The starting design was a 64-residue minibinder that laid two helices across a loop-rich surface of a DUF5675 domain-containing protein from Prevotellaceae. All structures and changes in binding were computed, not measured in the laboratory.

Target: MNIVIFRRRFTPWSVDGTLVINGVFFSGTVEHPKKYMAAGRYKVAPVPIRFQKKIEVEIKETEEEKEKNKEKGKKEEKKFKIEIVEEVRTMPAILQEKGRVSKTPVLRKPYIMPGFGPLALKYGSIVMGKSLKTGLVAYNEEKFQEFCDMISDALQEKEQVTLVIKDWGKDEIPKEYMIVLPNNNLNHTVQ

Starting design: QEMSLEEAYEFALRILREAKKQGFSPVEIENMADDLLSFLKEVMPYYGDEELRELIEELKREFR

Structure prediction before any mutation:
Amino acid sequence: MNIVIFRRRFTPWSVDGTLVINGVFFSGTVEHPKKYMAAGRYKVAPVPIRFQKKIEVEIKETEEEKEKNKEKGKKEEKKFKIEIVEEVRTMPAILQEKGRVSKTPVLRKPYIMPGFGPLALKYGSIVMGKSLKTGLVAYNEEKFQEFCDMISDALQEKEQVTLVIKDWGKDEIPKEYMIVLPNNNLNHTVQ
Amino acid sequence: QEMSLEEAYEFALRILREAKKQGFSPVEIENMADDLLSFLKEVMPYYGDEELRELIEELKREFR
Repeated sequence: MNIVIFRRRFTPWSVDGTLVINGVFFSGTVEHPKKYMAAGRYKVAPVPIRFQKKIEVEIKETEEEKEKNKEKGKKEEKKFKIEIVEEVRTMPAILQEKGRVSKTPVLRKPYIMPGFGPLALKYGSIVMGKSLKTGLVAYNEEKFQEFCDMISDALQEKEQVTLVIKDWGKDEIPKEYMIVLPNNNLNHTVQ
Repeated sequence: QEMSLEEAYEFALRILREAKKQGFSPVEIENMADDLLSFLKEVMPYYGDEELRELIEELKREFR
């Protein structure tokens, strides 16, 4: 399975590209304008990634606090606090060609993900989705799951999953890969 | 070229509107707005953190 990302546009707030699988268009991409990884050859594998997420949690009164407030005739309002929780999700991680695939959850590894744009991107991660505008893609969990399933199928058949990242102006980009499907022919313009 | 505050507002607004259109919850949208603030601080170091925070707080009010 051969994945190619053609970086076709560099702006102050985004790096926009086209993701191609085995020579066939699959998705648009967005990367962070300052934290994107070097162009080159990589491998892709499913890796458990640790995520930190903020949630609101209601602060419950103790029985002692409830009795104390009743004695005072005090009306208590609901109180909330912000907690940080950890989640583990298996993601298509981007590895050096000779890198090991970790089976234990990791915190700091680039991966390909669904999303809207370059926000919250860390460690050279890449958002995939239908390109809408500069720096913006449509969130598509189903297309992302299809991508993950293709990787899993290839690895089950003992195929390598390779990623090649190419930059505009350094690497030759075929004109057909400048197209972002569907409904956005403005990305066909030659730069 | 530097992104203006107006361009930053429009960029952030488009992201949050697309999220709302796709059925993201108010909590998820607010978390995305916080992520947008962190992102804007990274790419717009020539504006003060309070200016960018005020911009994002104004944006959050449109989604409450």

The binder's first helix set Phe11, Ile15 and Ala19 against a nonpolar patch formed by target Trp13, Phe116, Pro118, Leu119 and Leu136. From its second helix, Phe39 reached between this patch and target His32 and Pro33, while Glu42 made polar contacts with target His32, Lys34 and Lys35. Each variant was made from the best design so far, the incumbent, and compared with it.

## Variant 1

Applied to the incumbent, Phe11Ile, Arg14Val, Ile15Val and Ala19Ile were predicted to disfavor binding and were discarded. Binder Ile11 kept target Trp13 but lost Pro118 and Gly135, while binder Val15 exchanged target Phe116 for Pro118. The smaller side chains probably covered the patch less fully.

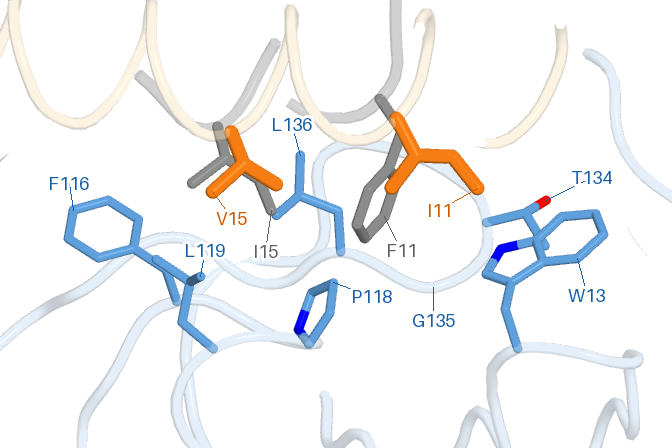
Ile15Val and Phe11Ile near target Trp13, Phe116, Pro118 and Leu119, with old side chains gray, new ones orange and target residues blue. Throughout, dashed lines are the polar contacts of just the one model drawn; the text counts only contacts that most of the models share.

## Variant 2

The Leu36His and Glu42Asp variant's predicted grip was about the same as before, and the incumbent stayed. Binder His36 rested on target Leu119 as leucine had. Binder Asp42, though shorter than glutamate, preserved the hydrogen bonds to target His32 and Lys34 and the salt bridge to Lys35.

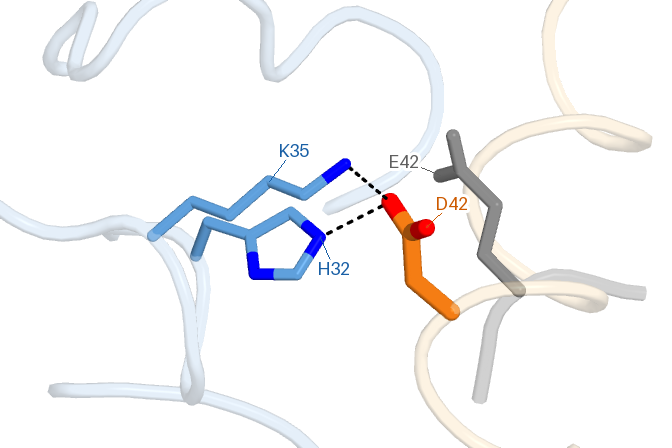
Glu42Asp beside target His32 and Lys35.

## Variant 3

With Glu18Phe and Phe39Ile, the binder was predicted to bind far worse, and both were dropped. The variant could not be placed reliably on the target. Binder Phe39 had touched target Trp13, His32, Pro33, Pro118 and Leu119, a span that isoleucine may have been too small to cover.

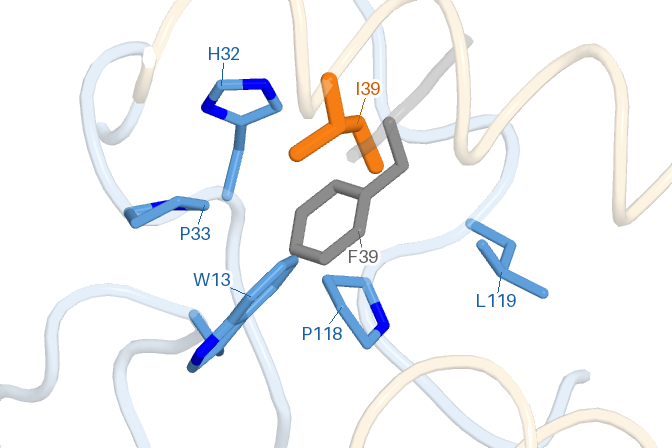
Phe39Ile among target Trp13, His32, Pro33, Pro118 and Leu119.

## Variant 4

Leu36Tyr, Phe39Ile and Val43Leu strongly disfavored predicted binding and were set aside. No dependable arrangement emerged. Shrinking binder residue 39 while enlarging its helical neighbors plausibly spoiled the fit against target Leu119 and Pro33.

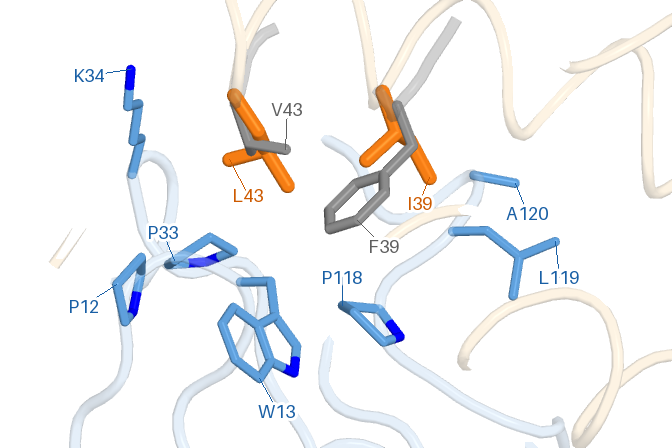
Phe39Ile and Val43Leu, laid onto the earlier design's pose, near target Trp13, Pro33 and Leu119.

## Variant 5

The modelled grip of the Arg14Tyr, Ile15Val, Phe24Lys and Glu42Trp variant was far looser than the incumbent's, and it was rejected. Its placement was uncertain, but one likely cost was the carboxylate of binder Glu42, which had paired with target Lys35.

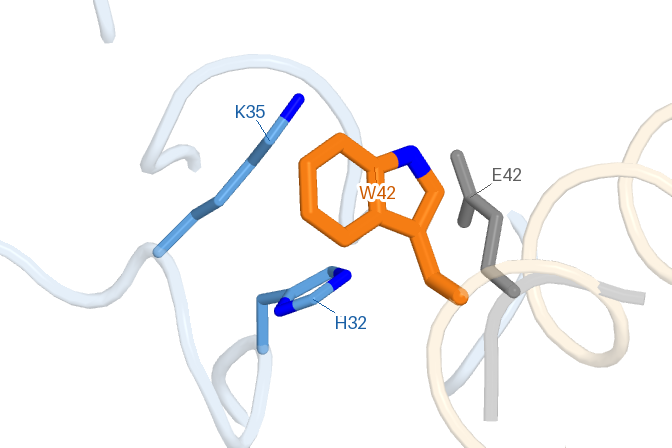
Glu42Trp beside target His32 and Lys35.

## Variant 6

With Phe11Thr, Arg14Asp, Glu18Asn and Phe24Leu, the binder was expected to bind worse, so the incumbent stood. Binder Asp14 replaced a like-charge encounter with target Lys133 by a salt bridge. However, binder Thr11 lost target Pro118 and Gly135, Leu24 lost target Tyr139, and Asn18 only grazed the surface. The lost packing apparently outweighed the new charge pair.

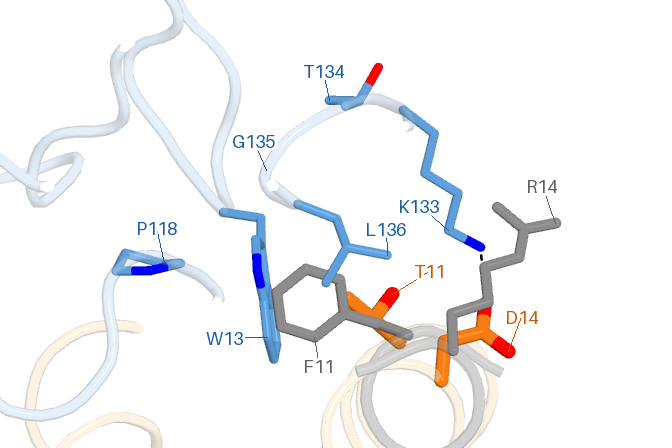
Phe11Thr and Arg14Asp near target Trp13, Pro118, Lys133 and Gly135.

## Variant 7

Ile15Val, Asp35Asn and Phe39Trp were computed to disfavor binding sharply and were not kept. The binder's position was left unresolved. Tryptophan preserved aromatic character at binder position 39, but may have been too bulky for the space between target Pro33 and Pro118.

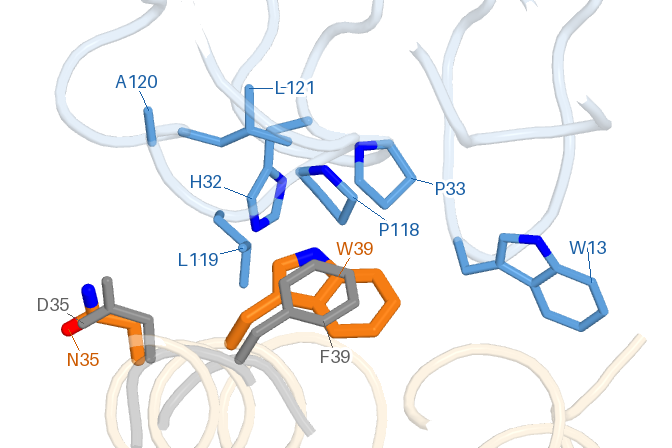
Phe39Trp and Asp35Asn near target Trp13, Pro33, Pro118, Leu119 and Ala120.

## Variant 8

The Met3Arg, Gln22Lys, Phe24Tyr and Val43Glu variant had a much looser predicted grip and was discarded. It gave no trustworthy complex. Binder Met3 and Val43 had lain against target Trp13 and Pro33, respectively, and those nonpolar rings probably offered charged replacements too little compensation for shedding water.

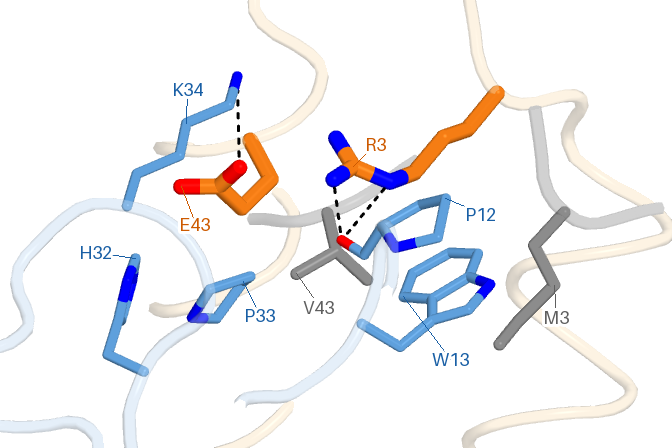
Val43Glu and Met3Arg near target Pro12, Trp13 and Pro33.

## Variant 9

As for Ile15Arg, Ala19Leu and Val43Glu, predicted binding ended up far worse, and the incumbent remained. The new contacts could not be established. Binder Ile15 had sat among target Phe116, Leu119 and Leu136, presumably poor surroundings for a charged arginine.

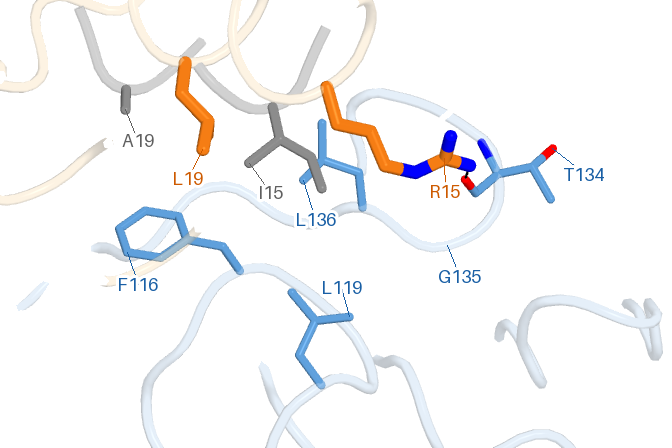
Ile15Arg and Ala19Leu near target Phe116, Leu119 and Leu136.

## Variant 10

Phe11Gln, Arg14Tyr, Met32Thr and Val43Trp heavily disfavored modelled binding and were dropped. No binding mode was well defined. Polar residues had replaced binder side chains that covered target Trp13 and Phe116, and binder Trp43 may have crowded target Pro33.

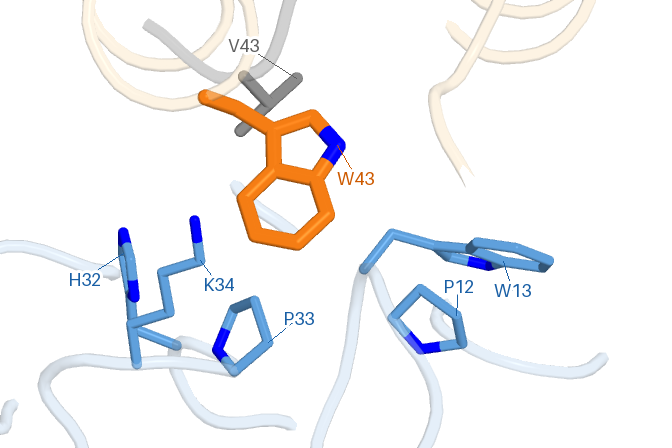
Val43Trp near target Trp13, His32 and Pro33.

## Variant 11

The Glu7Asp, Arg14Met, Ala19Met and Gln22Asn variant's predicted grip was tighter than before, and it became the incumbent. Binder Met14 removed a positive charge beside target Lys133 and also reached Leu136. Binder Met19 stayed on target Phe116, and binder Asp7 made no lasting contact.

Binder Asn22 lost the hydrogen bond to the backbone of target Tyr139, but binder Glu18 supplied one, and binder Glu10 gained a salt bridge to target Lys133. Relief of repulsion may have helped, although removing Arg14 had not been enough in earlier combinations.

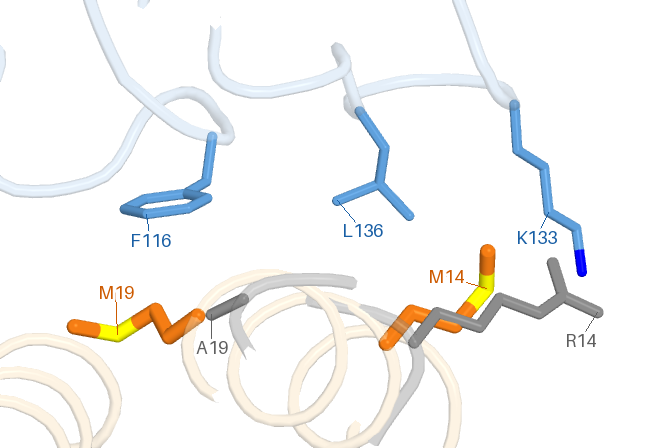
Arg14Met and Ala19Met near target Phe116, Lys133 and Leu136.

## Variant 12

With Asp34Trp, Phe39Tyr and Glu42Trp, the binder was predicted to bind far worse, and none was retained. Binder Tyr39 kept the ring's contacts and added a hydrogen bond to the backbone of target Trp13, while binder Trp34 found no consistent partner. Binder Trp42 lay against target His32, Lys34 and Lys35 without the former hydrogen bonds or salt bridge, a plausible source of the decline.

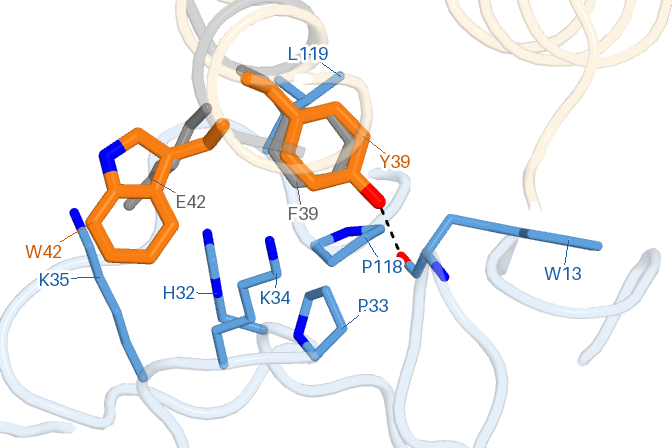
Phe39Tyr and Glu42Trp near target Trp13, His32, Pro33 and Lys35.

## Variant 13

Applied to the incumbent, Met3Leu, Phe24Lys and Val27Gly favored predicted binding and were carried forward. Binder Leu3 touched target Pro12 as well as Trp13, and binder Ala8 also met Trp13. Binder Lys24 still lay against target Phe116 and Tyr139, whereas binder Gly27 gave up target Ile55 and Glu56. Closer packing around Trp13 may have outweighed the losses, which included binder Glu10's salt bridge.

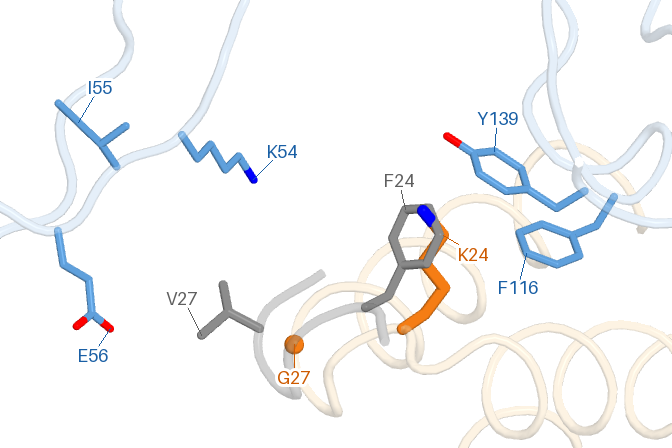
Phe24Lys and Val27Gly near target Ile55, Glu56, Phe116 and Tyr139.

## Variant 14

On this incumbent, Leu36His and Glu42Asp gave a tighter predicted grip, and both were adopted. Binder His36 kept target Leu119, and binder Asp42 kept the bonds to target His32 and Lys35. Elsewhere, binder Ile15 regained target Phe116 and binder Asp35 lost target Ala120. These small shifts did not clearly explain why a previously neutral pair now helped.

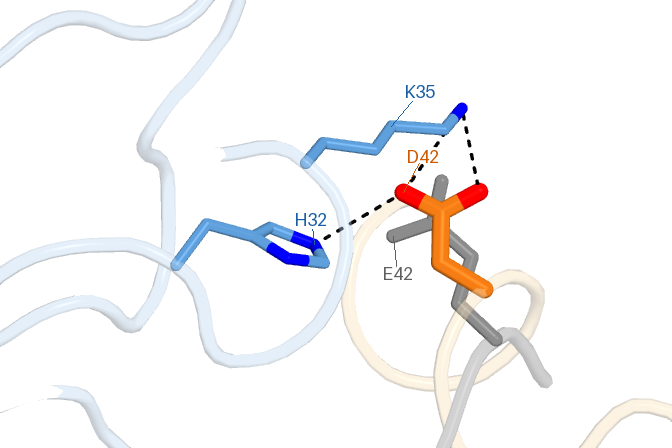
Glu42Asp with target His32 and Lys35.

## Variant 15

As for Glu18Ala and Lys24Phe, the binder was expected to bind about as well as before, so the incumbent stayed. Binder Ala18 kept target Phe116 but lost Leu132 and Leu136, while binder Phe24 added target Tyr139. Loss and gain may have cancelled.

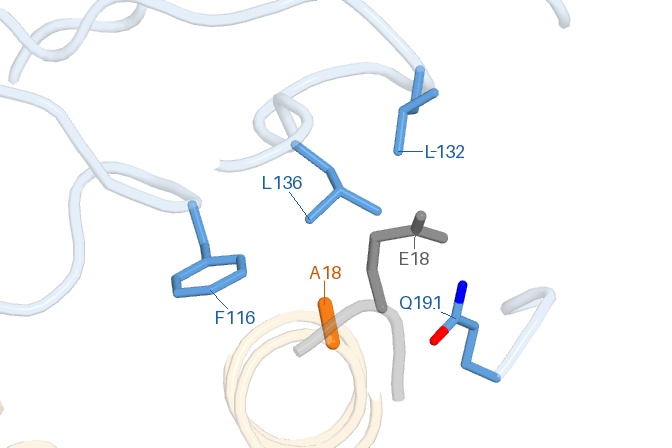
Glu18Ala near target Phe116, Leu132 and Leu136.

## The resulting design

The best design overall carried Met3Leu, Glu7Asp, Arg14Met, Ala19Met, Gln22Asn, Phe24Lys, Val27Gly, Leu36His and Glu42Asp. It was predicted to bind far better than the starting design, through a confidently modelled interface.

Final design: QELSLEDAYEFALMILREMKKNGKSPGEIENMADDHLSFLKDVMPYYGDEELRELIEELKREFR

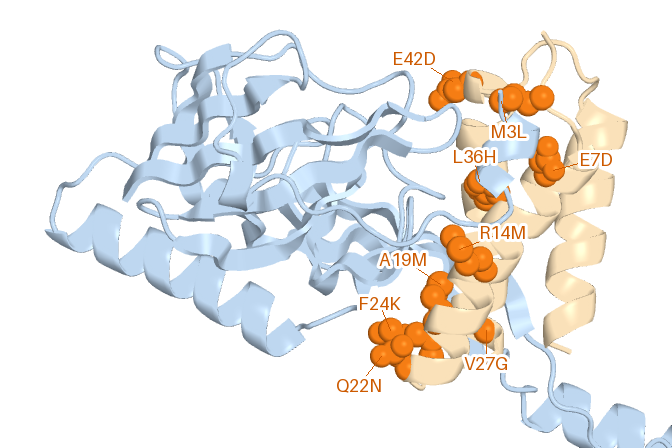
The whole final complex, with the target pale blue, the binder pale orange and side chains that differ from the start as orange spheres.

The predictions favored a nonpolar binder face built on Phe11, Ile15 and Phe39, covering target Trp13, Pro33, Phe116, Pro118 and Leu119. Beside it, they favored a carboxylate at binder position 42 for target His32 and Lys35. The best combination also placed binder Leu3 and Val43 on target Trp13, Met14 beside target Lys133 and Leu136, and Met19 on target Phe116. Binder positions 24 and 36 were more tolerant, accepting phenylalanine or lysine, and leucine or histidine, respectively.

The predictions argued against shrinking binder residues 11 and 15, putting charge at 3, 15 or 43, replacing Phe39, enlarging Val43, or exchanging the acid at 42 for tryptophan. Because substitutions always came in groups, each of these preferences remained an inference.